Target, a GCN5 family N-acetyltransferase from Methylobacterium indicum: MMTGFHLPLPDGDDRRPDPPDGDRLARLRFISAQARERYRSVPGLAGVADSPPLTEARFAACRVQVAVDDASGEIVGFAATRLLDGLLFLDNISVEAGASGRGIGTALLDRVRAWAARLNAPAITLTTFREPAWNGPWFRRHGFRPMPLDRIGPGLRAVMDR

Starting minibinder: MTEEDEEFYKKKGHNVFFFLPPKSKEQILEFLEKQIDELIKKIEEDDDDDEEKEELIESLEWNKKLYERVLNGSFYLKF

Co-folded model of the target and the binder:
Amino acid sequence: MMTGFHLPLPDGDDRRPDPPDGDRLARLRFISAQARERYRSVPGLAGVADSPPLTEARFAACRVQVAVDDASGEIVGFAATRLLDGLLFLDNISVEAGASGRGIGTALLDRVRAWAARLNAPAITLTTFREPAWNGPWFRRHGFRPMPLDRIGPGLRAVMDR
Amino acid sequence: MTEEDEEFYKKKGHNVFFFLPPKSKEQILEFLEKQIDELIKKIEEDDDDDEEKEELIESLEWNKKLYERVLNGSFYLKF
């Protein structure tokens, strides 16, 4: 039960998301950038580690669930979602490298699934890189399945083309 | 998922995944109706025939298609 972190409210509200604060935004962008460092050692994807983190505009378009470390009071992970093609798109889910292995990613994903259910969204969607061995299996263990191409809408196709 | 789909994803270097939350058909349709209404409103508020308006119209048509798939049950086929 006690895992050394918590996920503050509001979770599962119908209200539209507010843009993040400046300090909060910088922290979220730092976590996103740090999470990309693991790609530095992946053949063909080392350039991802140097890519800019999620922009202010993308965060402002998202509902953001954070995870906060109980001891430090610092944000140590987040999940950012937005509506896309009539479905709930998980734009990013990231955990600070130093906080990995504590179940934070699972807790964040559980909150995303709870939010989708409360919205009555028909599905949650996401994209991942194929080459890293860790992302696909993790999502499959959490009930995610490969999406048939004829179900992918124009917004998600645009995401894939970036 | 077809072999053509798999080849497409291999070329892109990305996977696309989905999750189907627990749901009531009636509640999902109500959700989609709200999305469709909001898109119609945005299109009506856009005075220009520009790229943004074209994207909204495309999104609206996609959401109507999704609504029909949920209504007739075909959204779930081949998932």
């Amino acid at each position: 039960m006690m895992t050394g972190f918590h996920l503050p409210l509001p979770d599962g509200d119908d209200r539209r998301p507010d843009p993040p604060d400046g300090d909060r935004l910088a922290r979220l962008r730092f976590i996103s950038a740090q999470a990309r460092e693991r790609y530095r050692s992946v053949p063909g994807l080392a350039g991802v580690a140097d890519s800019p983190p999620l922009t202010e505009a993308r965060f402002a378009a998202c509902r953001v669930q954070v995870a906060v470390d109980d001891a430090s009071g610092e944000i140590v992970g987040f999940a950012a979602t937005r509506l896309l093609d009539g479905l709930l798109f998980l734009d990013n889910i990231s955990v600070e490298a130093g906080a990995s292995g504590r179940g934070i990613g699972t807790a964040l994903l559980d909150r995303v699934r709870a939010w989708a259910a409360r919205l009555n969204a028909p599905a949650i969607t996401l994209t991942t890189f194929r080459e890293p061995a860790w992302n696909g299996p993790w999502f499959r263990r959490h009930g995610f399945r490969p999406m048939p191409l004829d179900r992918i809408g124009p917004g998600l196709r645009a995401v894939m083309d970036r | 998922m077809t072999e053509e789909d798999e080849e497409f994803y291999k070329k892109k270097g990305h996977n696309v995944f989905f999750f189907l939350p627990p749901k009531s058909k009636e509640q999902i349709l109500e959700f989609l109706e709200k999305q469709i209404d909001e898109l119609i409103k945005k299109i009506e508020e856009d005075d220009d025939d520009d790229e943004e308006k074209e994207e909204l119209i495309e999104s609206l048509e996609w959401n109507k298609k999704l609504y029909e798939r949920v209504l007739n049950g075909s959204f779930y086929l081949k998932f």

The site comprised the target's Ala123–Phe129 strand, the Gly143–Pro148 loop, and flanking surfaces around Leu87, Pro122 and Met160. Binder residues 14–19 formed a strand that hydrogen-bonded to the backbones of both the target strand and the loop, while three helices and a tail covered the flanks. Throughout, residues numbered up to 79 are the binder's and higher numbers are the target's.

All structures and binding changes were computed with a structure prediction model, not measured. Each mutant was built on and compared with the running best, initially the starting design.

The predicted effect of p.Val16Lys was neutral, and the running best was unchanged. Lysine kept valine's backbone bond to Met147 and its contacts with Met147 and Ile152, exchanging Met160 for Thr127. Its hydrocarbon stem may have stood in for valine.

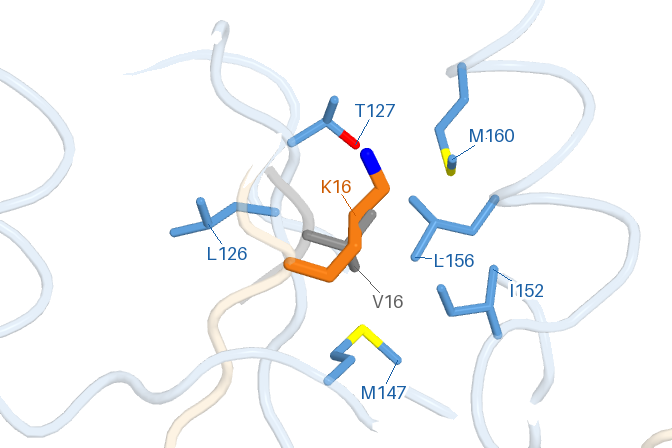
Binder p.Val16Lys near Thr127, Met147, Ile152 and Met160, with the old side chain gray, the new one orange and target residues blue. Throughout, dashed lines are the polar contacts of just the one model drawn; only those that persist from model to model count as bonds in the text.

p.His14Arg was predicted to be helpful and became the running best. Histidine had rested against Phe129; arginine did so too and added a hydrogen bond to the Arg162 backbone. A longer, flexible donor plausibly reached a partner that histidine could not.

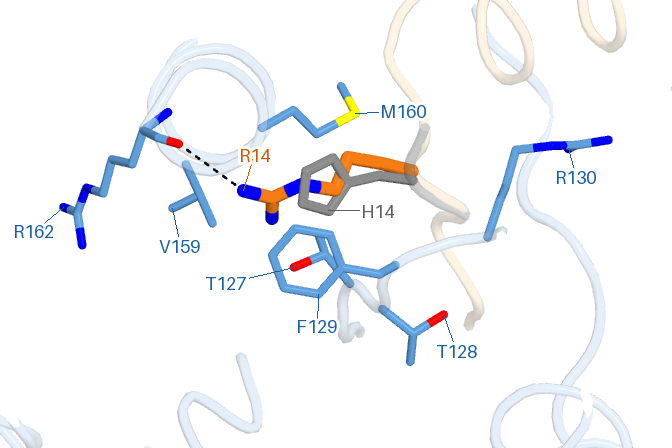
Binder p.His14Arg with target Phe129, Met160 and Arg162.

For p.Leu66Asn+p.Phe79Glu, the predicted effect was negative, and neither mutation was kept. Leu66 had covered Gly86 and Leu87, and Phe79 had lain against Pro148 and Arg151. Their polar replacements only grazed Asp85 and Arg145, respectively. Lost nonpolar contact was a likely cause, although the cost could not be divided between the positions.

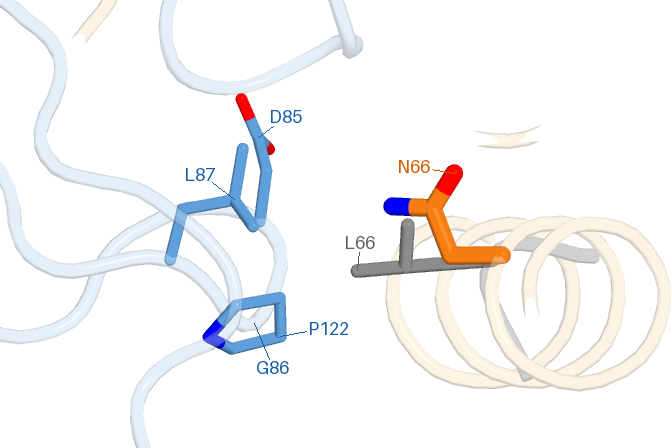
Binder p.Leu66Asn with target Asp85, Gly86 and Leu87.

p.Phe17Ala was predicted to be harmful and was dropped. Alanine preserved the backbone bond to Leu126 and still touched Leu126 and Phe144, but lost the ring's contacts with Gly136, Arg145 and Pro146. A methyl group apparently offered too little in their place.

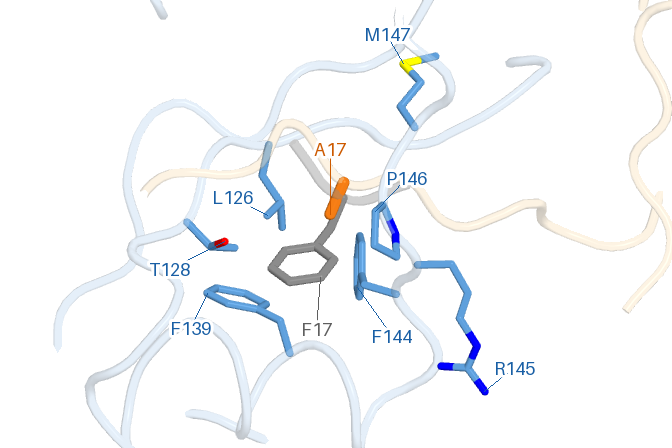
Binder p.Phe17Ala with target Leu126, Phe144, Arg145 and Pro146.

The pair p.Phe18Tyr+p.Phe19Met had a strongly negative predicted effect and was discarded. Tyr18 retained phenylalanine's contacts along Arg145–Met147. Met19 still met Arg113, Gly143 and Phe144 and kept the backbone bond to Ile124, but no longer nestled against that residue. These modest differences did not account for so large a loss, and neither mutation could be blamed alone.

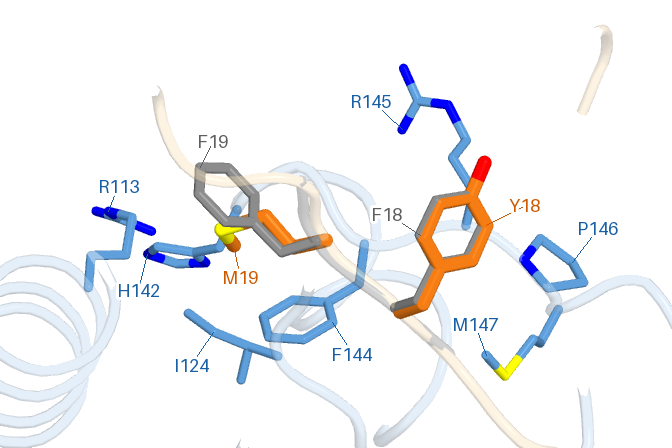
Binder p.Phe18Tyr+p.Phe19Met with target Arg113, Ile124 and Phe144–Met147.

The predicted effect of p.Phe18Val+p.Phe75Trp was positive, and both mutations entered the running best. Val18 kept the backbone bond to Arg145, while its side-chain contacts shrank from Arg145–Met147 to Met147 alone. In the tail, Trp75 held on to Pro122 and Arg151 and reached Leu87 in place of Ala123. Valine's preference for strands or the broader indole ring may have helped, but their contributions were not separated.

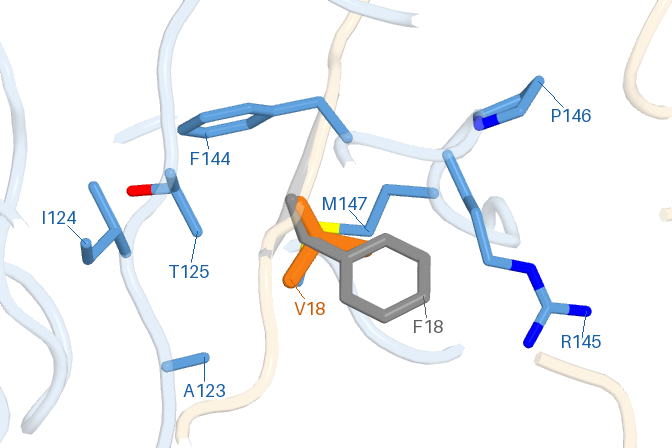
Binder p.Phe18Val with target Thr125, Arg145, Pro146 and Met147.

p.Phe19Leu was predicted to be harmless but brought no gain, so Phe19 stayed. Leucine reproduced the ring's contacts with Arg113, Ile124, Gly143 and Phe144, along with the backbone bond to Ile124, consistent with one hydrophobic side chain substituting for another.

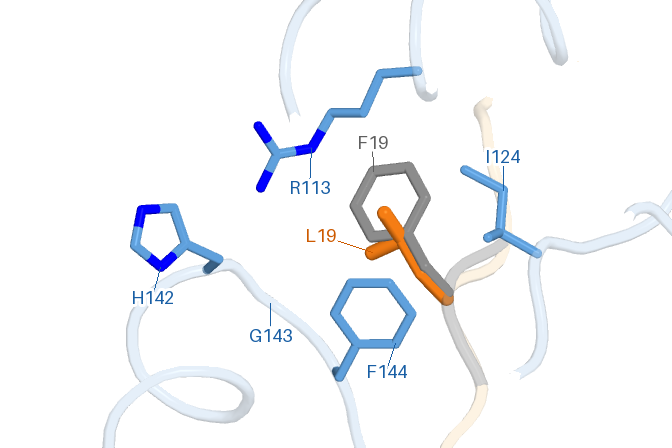
Binder p.Phe19Leu with target Arg113, Ile124, Gly143 and Phe144.

With p.Leu66Gln, the predicted effect was strongly negative, and leucine was retained. Glutamine gave up Gly86 and Leu87 without finding a stable partner, and Leu32 also lost its hold on Pro122. Together with the earlier asparagine mutant, this suggested that the patch suited a hydrophobic side chain better than an amide.

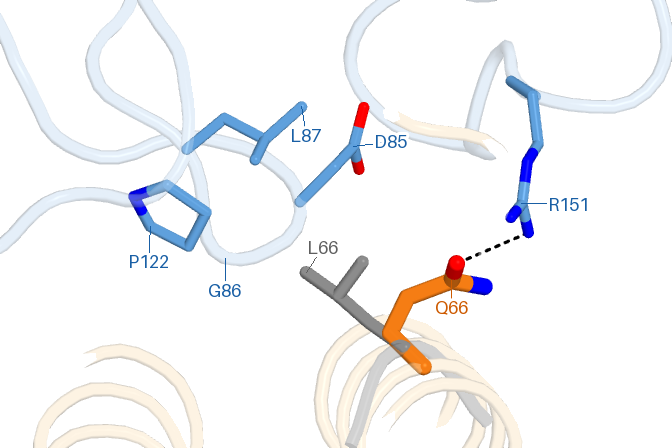
Binder p.Leu66Gln with target Gly86, Leu87 and Pro122.

p.Leu32Ile, in the second helix, was predicted to be helpful and was carried into the running best. Both isomers leaned on Pro122, so the contacts did not explain the gain. Isoleucine's branching may simply have fitted better against the proline ring or within the binder.

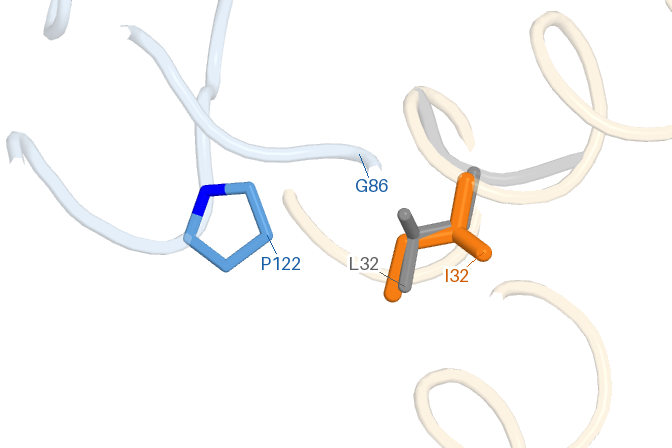
Binder p.Leu32Ile with target Gly86 and Pro122.

The combination p.Asn15Glu+p.Phe17Ala was predicted to be harmful and was not adopted. Glu15 replaced asparagine's hydrogen bond to Arg130 with salt bridges to Arg130 and Arg140. Ala17 again shed much of the ring's contact, here with Gly136, Arg140, Arg145 and Pro146. The new charge pairs did not rescue a truncation that had already been unfavorable alone.

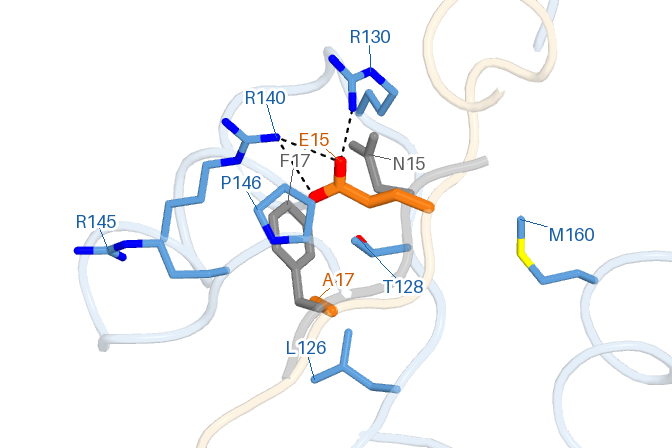
Binder p.Asn15Glu+p.Phe17Ala with target Leu126, Arg130, Arg140 and Pro146.

p.Phe19Leu, now made in the Ile32 background, had a negative predicted effect and was set aside. Leucine once more matched all of phenylalanine's partners, leaving the decline unexplained. Its two differing outcomes suggested that it was at best an unreliable substitute.

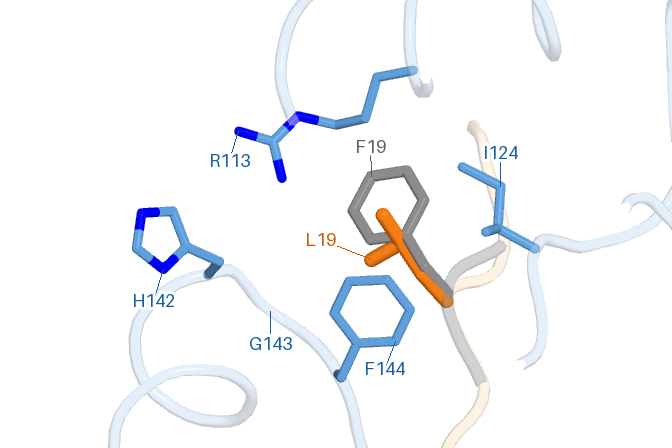
Binder p.Phe19Leu with target Arg113, Ile124, His142 and Phe144.

On its own, p.Asn15Glu was predicted to be harmful, and Asn15 remained. The backbone bond to Thr128 persisted, and salt bridges to Arg130 and Arg140 again replaced the neutral hydrogen bond to Arg130. The contacts gave no clear reason for the loss, although the cost of desolvating a carboxylate may have outweighed the attraction.

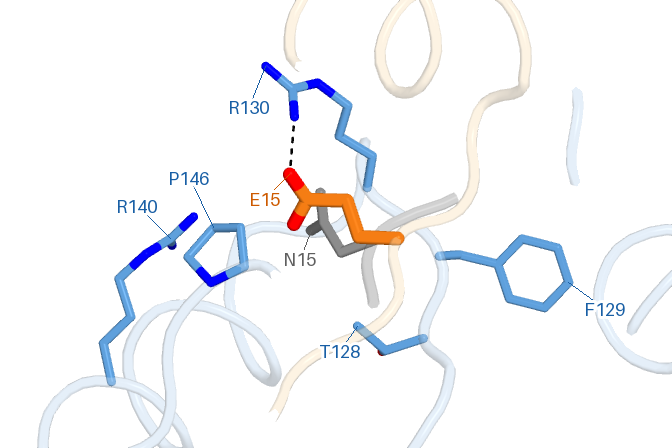
Binder p.Asn15Glu with target Thr128, Arg130 and Arg140.

The predicted effect of p.Lys78Val was negative, so the tail kept its lysine. Lys78 had only brushed Pro148, whereas valine settled against it. Closer contact thus brought no benefit, and the interface offered no evident cause for the decline.

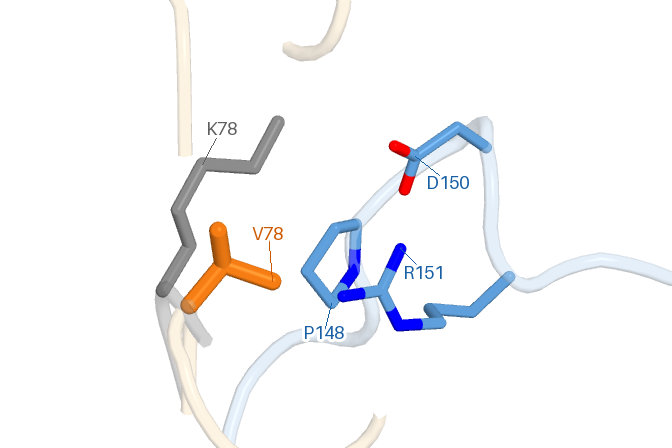
Binder p.Lys78Val with target Pro148, Asp150 and Arg151.

p.Phe31Tyr was predicted to be very harmful and was rejected. Phe31, in the second helix, had spanned Leu83 and Leu119–Pro122; tyrosine kept the latter stretch but lost Leu83. The added hydroxyl was probably difficult to accommodate beside this leucine.

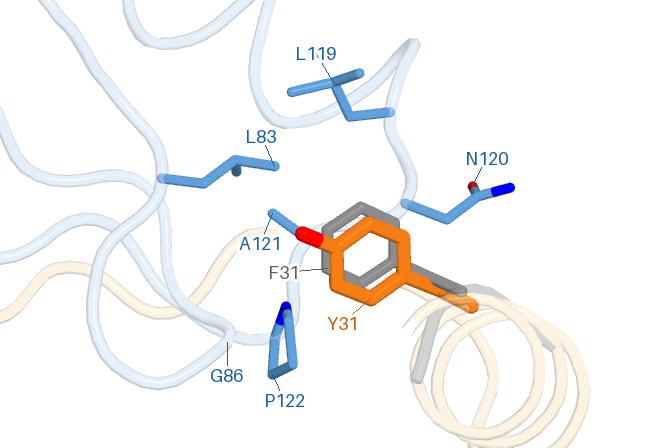
Binder p.Phe31Tyr with target Leu83 and Leu119–Pro122.

p.Arg14Lys made no appreciable predicted difference, and arginine stayed in the running best. Lysine still lay against Phe129, added Thr128 and Met160, and hydrogen-bonded to the backbone of Met160 instead of Arg162. Either long, basic side chain appeared able to find an acceptor here.

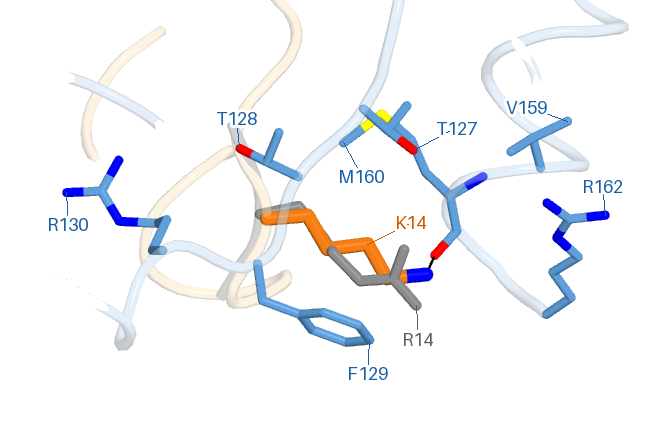
Binder p.Arg14Lys with target Thr128, Phe129, Met160 and Arg162.

For p.Phe31Asp, the predicted effect was strongly negative, and Phe31 was kept. Of the ring's contacts with Leu83 and Leu119–Pro122, only a glancing touch on Asn120 remained. Nearby, Leu20 and Pro21 lost Ala123, and Lys23 lost its hydrogen bond to the Ala117 backbone. As with tyrosine, polarity seemed ill suited to this largely nonpolar surface.

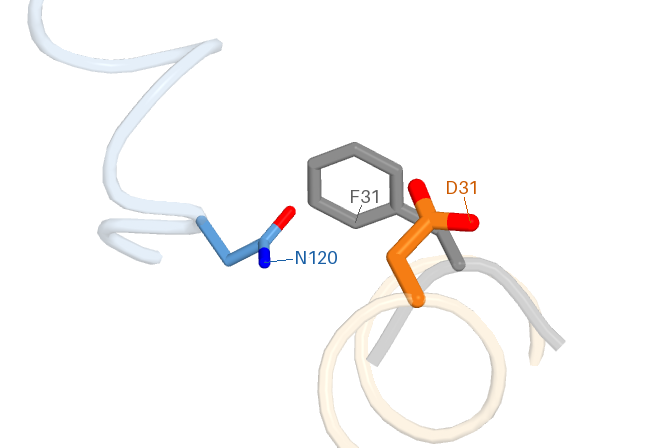
Binder p.Phe31Asp with target Asn120, the old binder overlaid on the new pose.

p.Phe17Glu was predicted to be harmless, without displacing the running best. Glutamate lost Gly136, Arg145 and Pro146, but kept Leu126, Phe144 and the backbone bond, and formed a salt bridge with Arg140, which the ring had merely touched. That pairing may have supplied the compensation that alanine lacked.

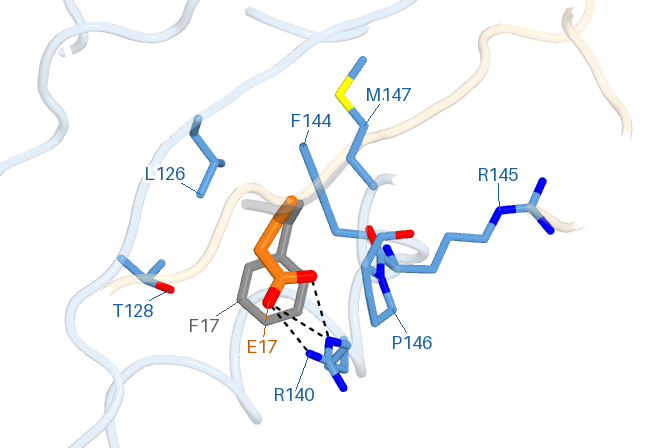
Binder p.Phe17Glu with target Leu126, Arg140 and Phe144.

The predicted effect of p.Val18Ala was negligible, and valine was retained. Alanine made the same backbone bond to Arg145 and the same contact with Met147, suggesting that this position worked mainly through its backbone.

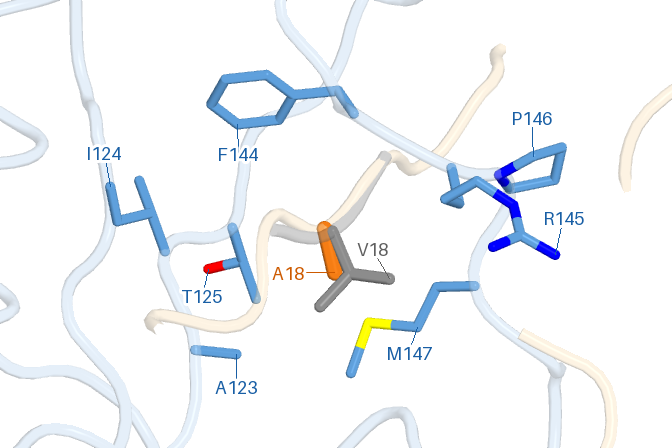
Binder p.Val18Ala with target Arg145, Pro146 and Met147.

The best design overall carried p.His14Arg+p.Phe18Val+p.Leu32Ile+p.Phe75Trp. It was predicted to bind far better than the starting design, and its interface was modelled with confidence.

Final minibinder: MTEEDEEFYKKKGRNVFVFLPPKSKEQILEFIEKQIDELIKKIEEDDDDDEEKEELIESLEWNKKLYERVLNGSWYLKF

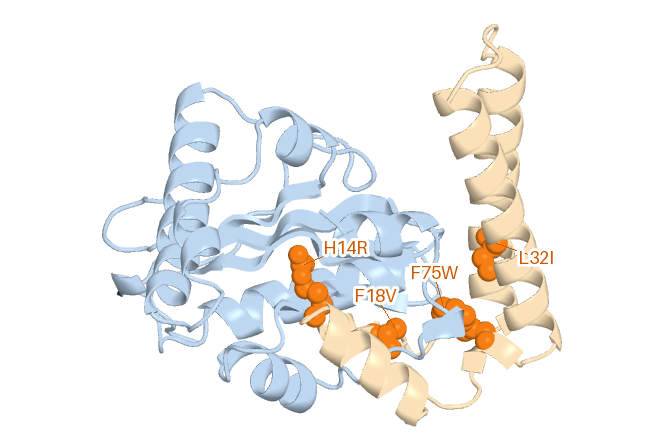
The final complex, with the target pale blue, the binder pale orange and side chains differing from the start as orange spheres.

Overall, the predictions favored a binder strand hydrogen-bonded to the backbones of target Ile124, Leu126, Thr128, Arg145 and Met147, supported by hydrophobic side chains on the flank. The clearest preferences were for Phe31 against Leu83 and Leu119–Pro122, and for Leu66 against Gly86 and Leu87. Isoleucine was preferred to leucine at position 32, and Trp75 was favored in combination with Val18.

Along the strand, the predictions favored arginine or lysine at position 14, asparagine at 15, either phenylalanine or an Arg140-paired glutamate at 17, and phenylalanine at 19. Position 16 tolerated lysine, and a small residue sufficed at 18. They argued against polar replacements at 31 and 66, alanine at 17, glutamate at 15, valine at 78 and the Tyr18–Met19 pair. An added salt bridge or closer contact did not by itself ensure better predicted binding.